# Mutating an antibody Fv against an actinomycete carrier domain

The target is a carrier domain-containing protein from Actinomycetes: MTAEQTSEVAPVSAESVEAALLGFLGERVSTDITPDQDLFGSGLVSSMFAMQLVVHLEETYDIAIIGPELKLDNFRTVQSMTALVLRLRQAAGPVSGA

The starting Fv, numbered sequentially along each chain, is: VH: QVQLQQSGAELVRPGTSVKISCKASGYLSPNAVIGWVKQRPGHGLEWIGDIQRASGKTNYNEKFKGKATLTADTSSSTAYMQLSSLTSEDSAVYFCATLRRLLWYWGQGTTLTVSS VL: DIQMTQSSSSFSVSLGDRTTITCKASEDIDFFVAWFQQKPGNAPRLLISGASFLQTGVPSRFSGSGSGKDYTLSITSLQTEDVATYYCQQLAGEVGTFGGGTKLEIK

Predicted starting complex, target first:
């Protein structure tokens, strides 16, 4: 076990989320991807792979993606997934339960 | 692994209210959502609504607006559903459930009987 | 709300047979569908998420498929423990709605 694998989570920023997603996708598709590229219309990402993106985002950023947030448009580009993550982290993170 | 424990069976009179609890044991993210499901015999499963634990944000099936009120108490890891103006049509088993990573974890169910 | 319609309320099938259960959504739900098995007195058990992802511990004779509005749960080589009611649920709308259920019986 390394010290970097403890419960401490890296800061969540648009830049860090974008970079992580480009890396994750780069391991799984055969071409370079830009943050604004339509992943479904180009055929680079199947709908089955979109389910893996949901699981990946929820695990990586400790968010819940449900209901209206489960739309293919939210997973269509790296930019849209980044916005989704930031939106869900802000809505949930520091708010006390009331 | 998270486990959801619901409060016990209720026998109540029409026109009253009841509050059913759903307590999480084990780790459950403050960002997790607790959903509620109604099941009458022969009617299948009906989604009532859901609540995000930390924010208190709710979504209701239109059919249950005015009938159900969802709340959450993060300090006790417990979500609540209050059902008001009870009628015999509210007699059912009620489940809480949480969705994470496209997985569902369900409570054991709470039987509500509304009887004159 | 998005409505889910299961076309059959019940099936009687023989052991070892293949069976399919279908759900139709009132609008495109982009694979965001789950399939559940429920036996009397129990909470529903998740079988398949994301239209086709078989859950850990669920026998491989279960499979799911579909796209757009139309989704299918298939059971091959039916076993006695498969006697249950099966529900689909869409996860794409503001609230998740269920199909009416399909009761599977062995003749």
């Amino acid at each position: 076990m390394t010290a970097e694998q403890t419960s401490e989570v890296a800061p969540v920023s648009a830049e860090s989320v974008e970079a992580a997603l480009l890396g994750f996708l780069g391991e799984r598709v055969s071409t370079d991807i830009t943050p604004d590229q339509d992943l479904f219309g180009s055929g680079l990402v199947s709908s089955m792979f979109a389910m893996q993106l949901v699981v990946h985002l929820e695990e990586t950023y400790d968010i819940a993606i449900i209901g209206p947030e489960l739309k293919l448009d939210n997973f269509r580009t790296v930019q849209s997934m980044t916005a989704l993550v930031l939106r869900l982290r802000q809505a949930a993170g520091p708010v006390s339960g009331a | 692994q998270v486990q959801l424990q619901q409060s016990g069976a209720e026998l109540v009179r029409p026109g009253t209210s009841v509050k059913i609890s759903c307590k999480a044991s084990g780790y459950l993210s403050p960002n997790a959502v607790i959903g509620w499901v109604k099941q009458r015999p022969g009617h299948g499963l009906e989604w009532i609504g859901d609540i995000q634990r930390a924010s208190g944000k709710t979504n209701y099936n239109e059919k249950f607006k005015g009938k159900a009120t969802l709340t959450a108490d993060t300090s006790s890891s417990t979500a609540y559903m209050q059902l008001s103006s009870l009628t015999s049509e509210d007699s059912a088993v009620y489940f809480c459930a949480t969705l994470r990573r496209l997985l569902w974890y369900w409570g054991q169910g709470t039987t509500l009987t509304v009887s004159s | 709300d998005i409505q889910m319609t299961q076309s059959s309320s019940s099936f009687s099938v023989s052991l070892g047979d293949r069976t399919t259960i279908t759900c139709k959504a009132s609008e495109d739900i982009d694979f965001f569908v789950a399939w559940f098995q429920q036996k009397p007195g129990n909470a529903p058990r998740l079988l398949i998420s994301g239209a086709s992802f078989l859950q850990t511990g669920v026998p491989s004779r279960f499979s799911g498929s579909g796209s757009g509005k139309d989704y299918t749960l298939s059971i091959t080589s039916l076993q006695t423990e498969d006697v249950a009611t099966y529900y689909c649920q869409q996860l794409a709308g503001e609230v998740g709605t269920f199909g009416g259920g399909t009761k599977l019986e062995i003749k």

All structures and binding outcomes here come from computer prediction, not from measurement.

1. Phenylalanine in place of light Ser52 leaves predicted affinity about where it was. The serine only grazes target Met48, whereas the ring rests against it, and heavy Arg101 picks up a contact with target Val55. An aromatic ring is a natural partner for methionine, but the extra contact brings no clear benefit, and the starting design remains the template.

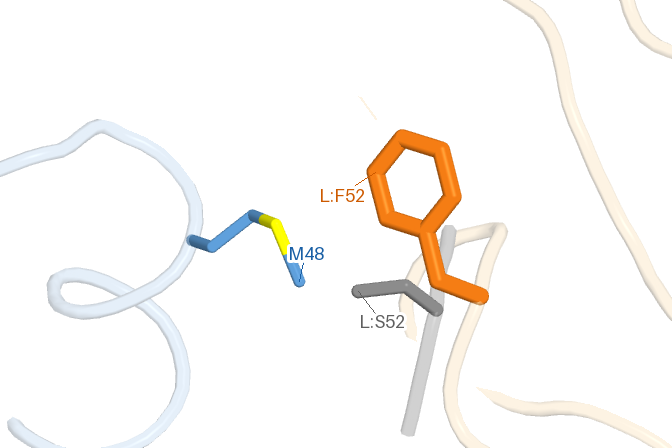
Phenylalanine in place of light Ser52 beside target Met48, with the old side chain in gray, the new one in orange and the target in blue. Each close-up shows one of several predicted models, with close polar atoms joined by dashes; only those that persist from model to model count as bonds in the text.

2. Phenylalanine in place of heavy Leu99 is predicted to be tolerated, with no real gain. Both side chains lie against target Ile66, and heavy Arg101 again reaches target Val55. The isoleucine seems content with either an aliphatic or an aromatic neighbor. The template keeps its leucine.

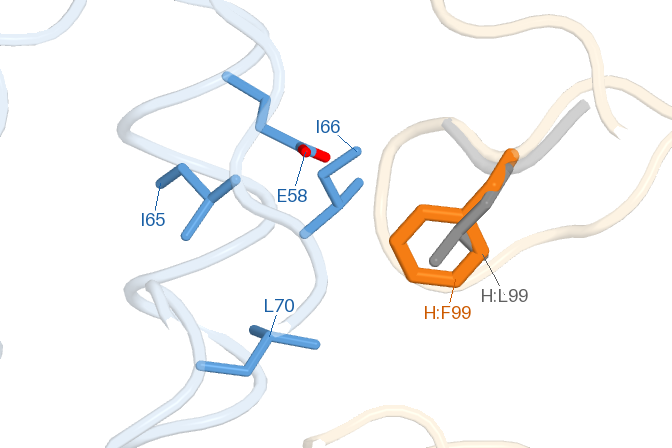
Phenylalanine in place of heavy Leu99, with target Glu58, Ile65, Ile66 and Leu70.

3. With alanines in place of heavy Ser55 and light Gly50, the modelled interaction is essentially unchanged. The heavy mutation gives up a faint contact with target Ala91, while the light one adds a methyl group that turns a brush with target Met51 into proper packing. Nearby, light Phe31 meets target Leu72 and heavy Arg101 meets target Val55. Neither alanine is kept.

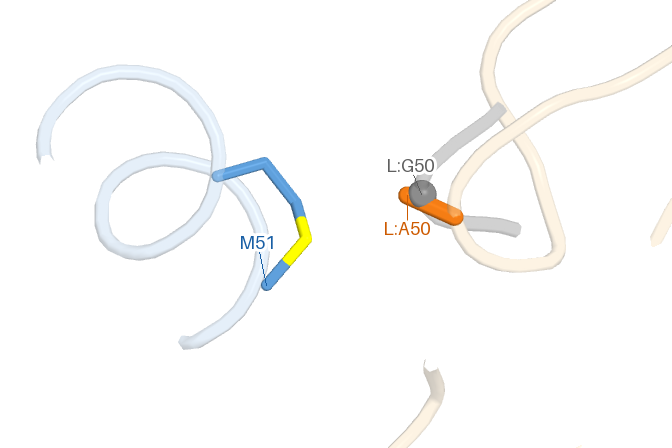
Alanine in place of light Gly50, next to target Met51.

4. Alanine in place of light Gly50, this time alone, also makes little difference to predicted binding. The methyl again settles against target Met51, though light Phe32 loses touch with target Leu72. Since the alanine is neutral by itself, the previous pair probably was not hiding a gain canceled by a loss. The template stays the same.

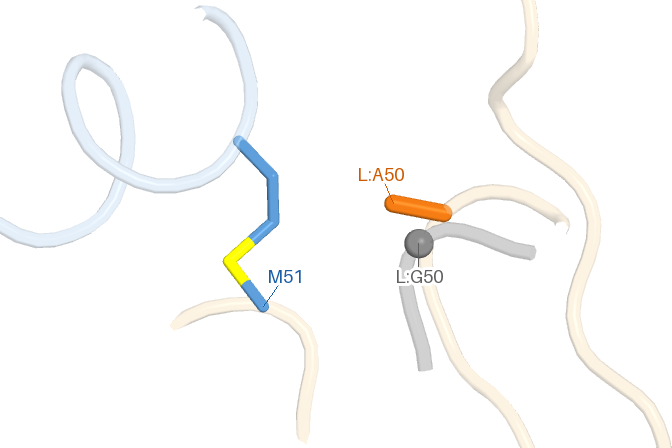
Alanine in place of light Gly50 as a single mutation, with target Met51.

5. Proline in place of heavy Ser29 makes predicted affinity rise. Where the serine just skims target Asp62, the proline ring nestles against Asp62, Ile63 and Ala64. Heavy Asn31 now contacts target Ala64 and hydrogen-bonds to its backbone, and heavy Arg101 touches target Val55. Proline restricts the backbone and here sits beside heavy Pro30, so it may hold the first heavy loop in a shape that suits this stretch of the target. This design becomes the template.

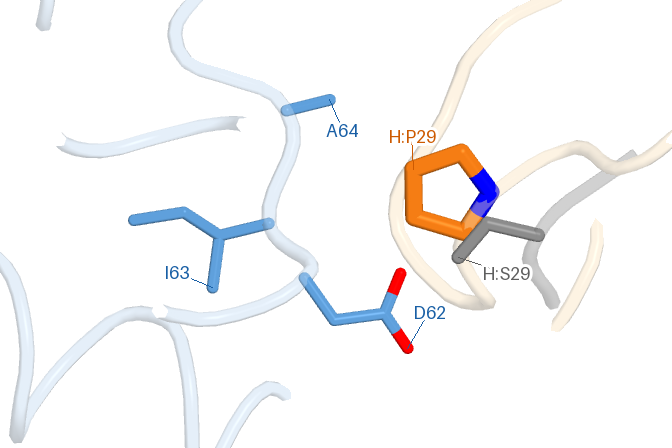
Proline in place of heavy Ser29, with target Asp62, Ile63 and Ala64.

6. Tyrosine in place of light Asp30, together with isoleucine in place of light Phe32, is predicted to be severely damaging. In the template, the aspartate touches target Leu72 and hydrogen-bonds to its backbone, while the phenylalanine spans target Met51, Val54, Leu70, Lys71 and Leu72. The mutant cannot be placed reliably on the target, so its contacts are unknown. Losing either the small polar side chain or the broad ring could plausibly do harm, and the trial cannot separate them. Both mutations are dropped.

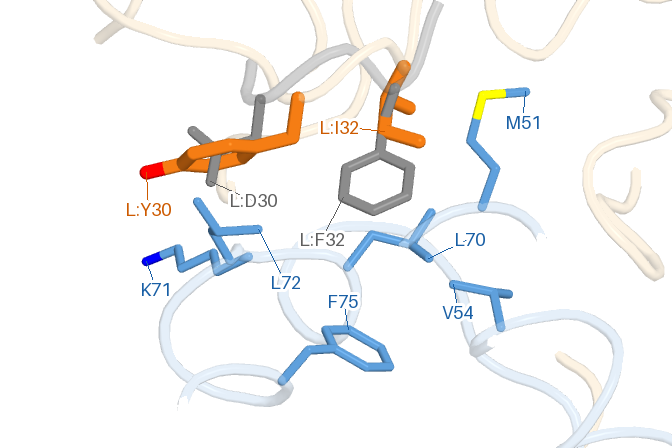
Isoleucine in place of light Phe32 and tyrosine in place of light Asp30, with target Met51, Val54, Leu70, Lys71, Leu72 and Phe75.

7. Valine in place of light Phe53 performs about as well as the template in silico. The ring leans on target Met51, and the smaller valine contacts target Met48 instead. Trading one methionine for another appears to cost little, but the mutation is not carried forward.

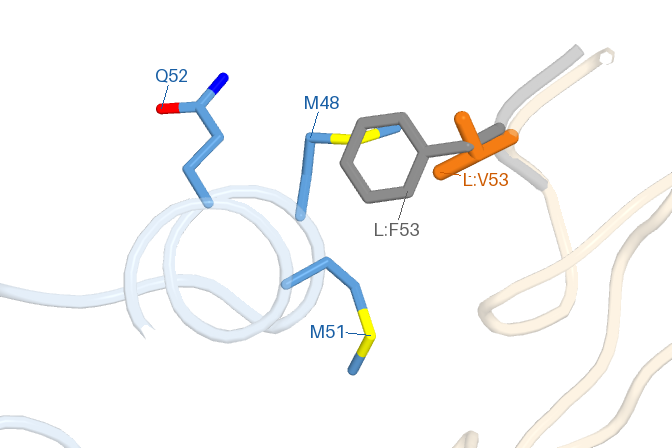
Valine in place of light Phe53, with target Met48, Met51 and Gln52.

8. Aspartate in place of heavy Pro30 and leucine in place of light Phe53 together leave predicted binding level. The aspartate reaches target Ala92, where the proline has no consistent partner in this template. The leucine gives up the ring's contact with target Met51 and only brushes Met48. This is further evidence that light position 53 can do without a ring. The template is unchanged.

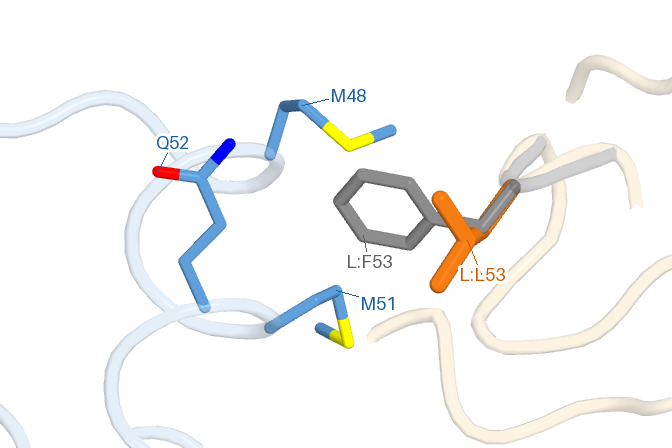
Leucine in place of light Phe53, with target Met48, Met51 and Gln52.

9. With arginine in place of heavy Asn31 and aspartate in place of light Ser52, the modelled interaction gets weaker. The asparagine's packing and backbone hydrogen bond at target Ala64 disappear, and the longer arginine makes equivalent contacts at target Leu88. The aspartate puts a charge at the fringe of target Ser47 and Met48, and heavy Leu102 loses target Leu70. Abandoning Ala64 may be the cost, but so may placing a carboxylate beside a methionine. The pair is discarded.

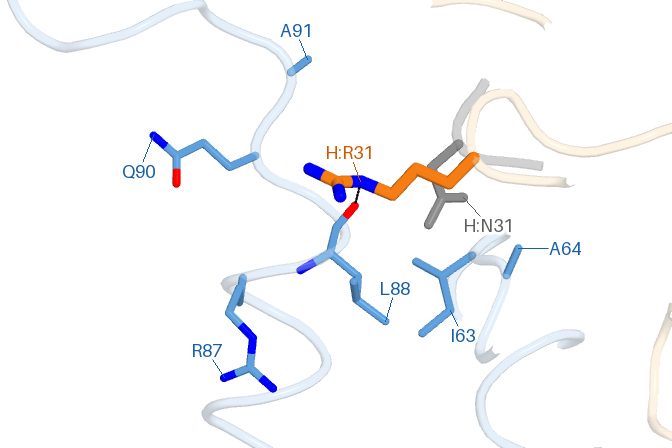
Arginine in place of heavy Asn31, with target Ile63, Ala64, Arg87, Leu88, Gln90 and Ala91.

10. Leucine in place of heavy Arg100 is predicted to be advantageous. The arginine has only a glancing contact with target Glu58; the leucine is just as lightly engaged with Glu58, Ile63 and Ala64, and light Phe32 slips off target Leu72. These contacts do not really explain the gain. One possibility is that a compact nonpolar side chain fits near Ile63 and Ala64 more easily than a charge with no salt bridge. Leu100 joins Pro29 in the template's heavy chain.

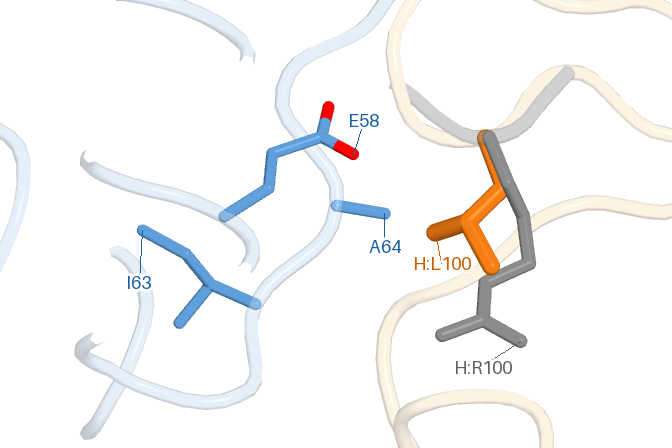
Leucine in place of heavy Arg100, with target Glu58, Ile63 and Ala64.

11. Phenylalanine in place of light Gly96 makes predicted affinity fall. The glycine has no lasting contact with the target, and the ring adds one with target Gly67, but light Phe32 loses target Val54. The added bulk may shift the light chain's fit, or the loop may need glycine's flexibility. The template keeps Gly96.

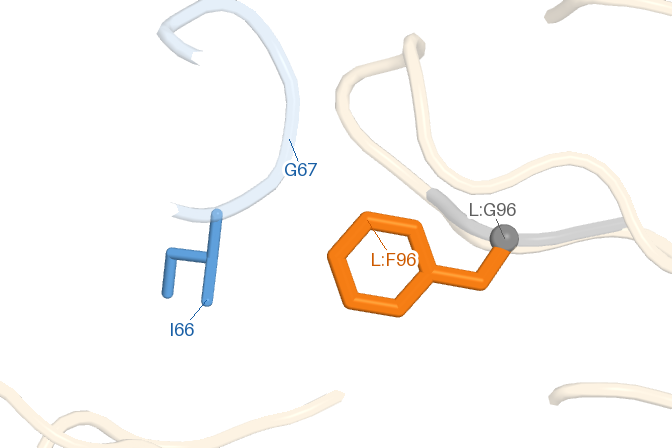
Phenylalanine in place of light Gly96, with target Ile66 and Gly67.

12. Glutamate in place of light Asp30, paired with glutamine in place of light Ala92, outperforms the template in silico. The glutamate preserves the aspartate's packing and backbone hydrogen bond at target Leu72. The alanine only skirts target Gly67, Pro68 and Leu70, whereas the glutamine lies against Leu70 and hydrogen-bonds to its backbone. Light Phe32 regains target Leu72 but loses Val54, and light Phe31 lets go of Leu72. The new hydrogen bond is an attractive explanation, although neither mutation is tried alone. Both enter the template.

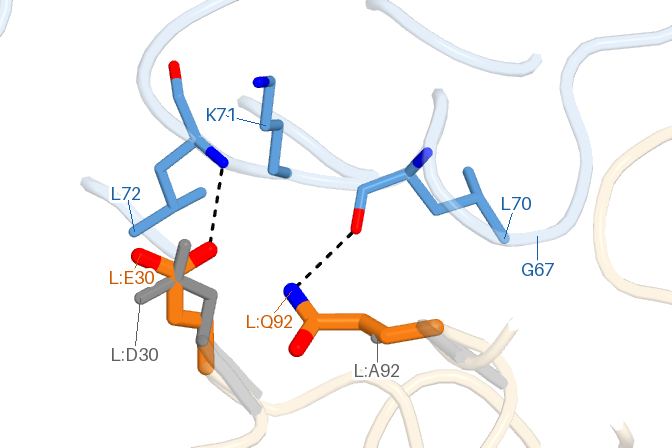
Glutamate in place of light Asp30 and glutamine in place of light Ala92, with target Gly67, Leu70, Lys71 and Leu72.

13. With phenylalanine in place of heavy Pro29 and tyrosine in place of light Phe32, predicted binding is much weaker. The new heavy ring extends the proline's contacts with target Asp62 and Ile63 to Glu58 and Ala64. The tyrosine holds target Met51 and Leu70 but releases Lys71 and Leu72. At target Leu70, light Gln92 loses its hydrogen bond and heavy Leu102 its contact, while heavy Arg101 trades packing against target Glu58 for a salt bridge with Glu59. The added hydroxyl may fit poorly in this largely nonpolar patch, or the heavy loop may miss proline's rigidity. Neither mutation is retained.

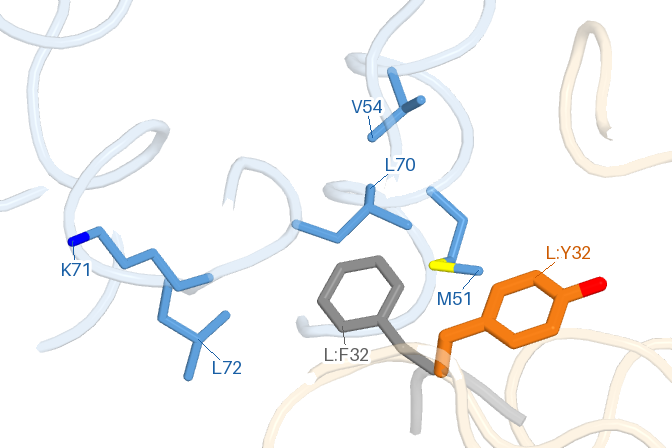
Tyrosine in place of light Phe32, with target Met51, Val54, Leu70, Lys71 and Leu72.

14. Leucine in place of light Gly93 underperforms the template in silico. The glycine sits lightly against target Gly67 and Pro68, and the leucine merely grazes Gly67. Light Leu91 also loses its backbone-to-backbone hydrogen bond with target Gly67, which suggests that the glycine lets the two loops approach closely. Gly93 stays.

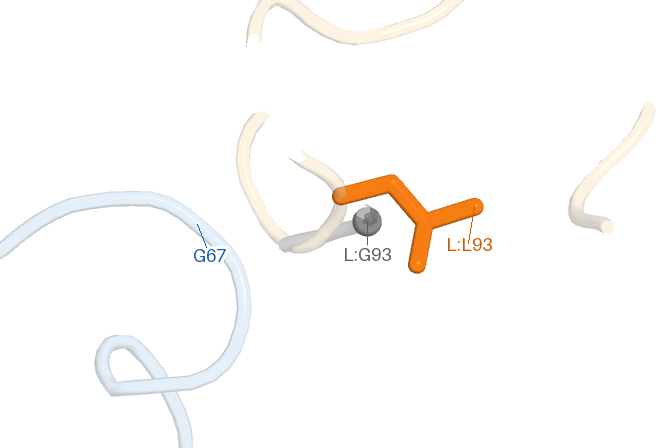
Leucine in place of light Gly93, beside target Gly67.

15. Tyrosine in place of heavy Val33 and glutamine in place of light Phe53 are predicted to be tolerated, without improving on the template. Like the valine, the tyrosine contacts target Ile66. The glutamine finds no consistent partner, giving up the ring's contacts with target Met48 and Met51, which again suggests that little depends on light position 53. The pair is not adopted.

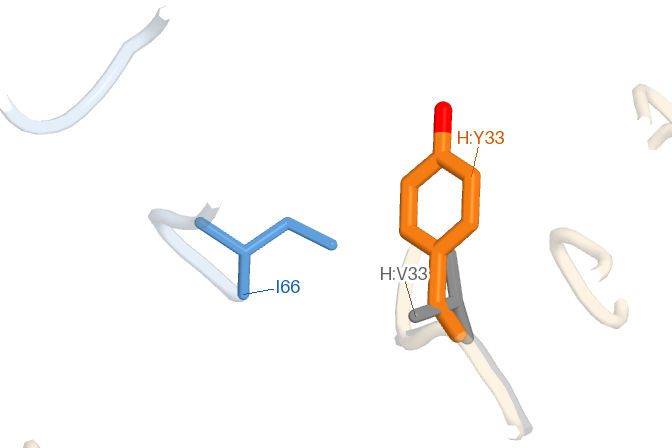
Tyrosine in place of heavy Val33, with target Ile66.

The best design overall is the template from trial 12, carrying heavy Pro29 and Leu100 and light Glu30 and Gln92. Its interface is modelled with confidence, and its predicted binding is far stronger than that of the starting design.

Its sequence is: VH: QVQLQQSGAELVRPGTSVKISCKASGYLPPNAVIGWVKQRPGHGLEWIGDIQRASGKTNYNEKFKGKATLTADTSSSTAYMQLSSLTSEDSAVYFCATLLRLLWYWGQGTTLTVSS VL: DIQMTQSSSSFSVSLGDRTTITCKASEDIEFFVAWFQQKPGNAPRLLISGASFLQTGVPSRFSGSGSGKDYTLSITSLQTEDVATYYCQQLQGEVGTFGGGTKLEIK

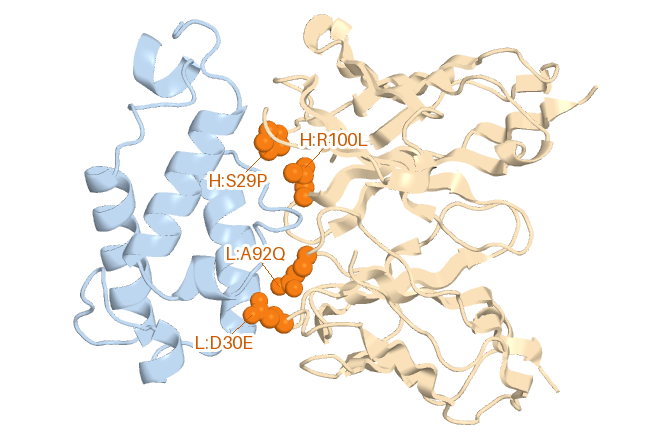
The final complex, with the target in pale blue, the binder in pale orange and the side chains that differ from the start as orange spheres.

The predictions favor a binder that covers this target's nonpolar surface while hydrogen-bonding to the backbone of its loop. Light Phe32 lies across target Met51 and residues 70 to 72, with heavy Leu102 against target Met51, Val54 and Leu70. Target Ile66 takes nonpolar partners at heavy 33 and 99, where larger rings bring no evident gain.

Around that core, the favored heavy chain has proline at 29 against target Asp62 and Ile63, asparagine at 31 bonding to the backbone of target Ala64, and leucine rather than arginine at 100. Heavy Tyr27 and Arg101 keep their hydrogen bonds to target Asp62 and Glu58, though neither is varied. The favored light chain has an acidic side chain at 30 and glutamine at 92, bonding to the backbone of target Leu72 and Leu70 respectively.

The predictions argue against bulky replacements for light Gly93 and Gly96, near target Gly67. They also urge caution with light Phe32: both designs that replace it fare far worse, although each carries a second mutation. Extra packing against target Met48 or Met51 from light positions 50 and 52 earns little, and light 53 accepts varied side chains.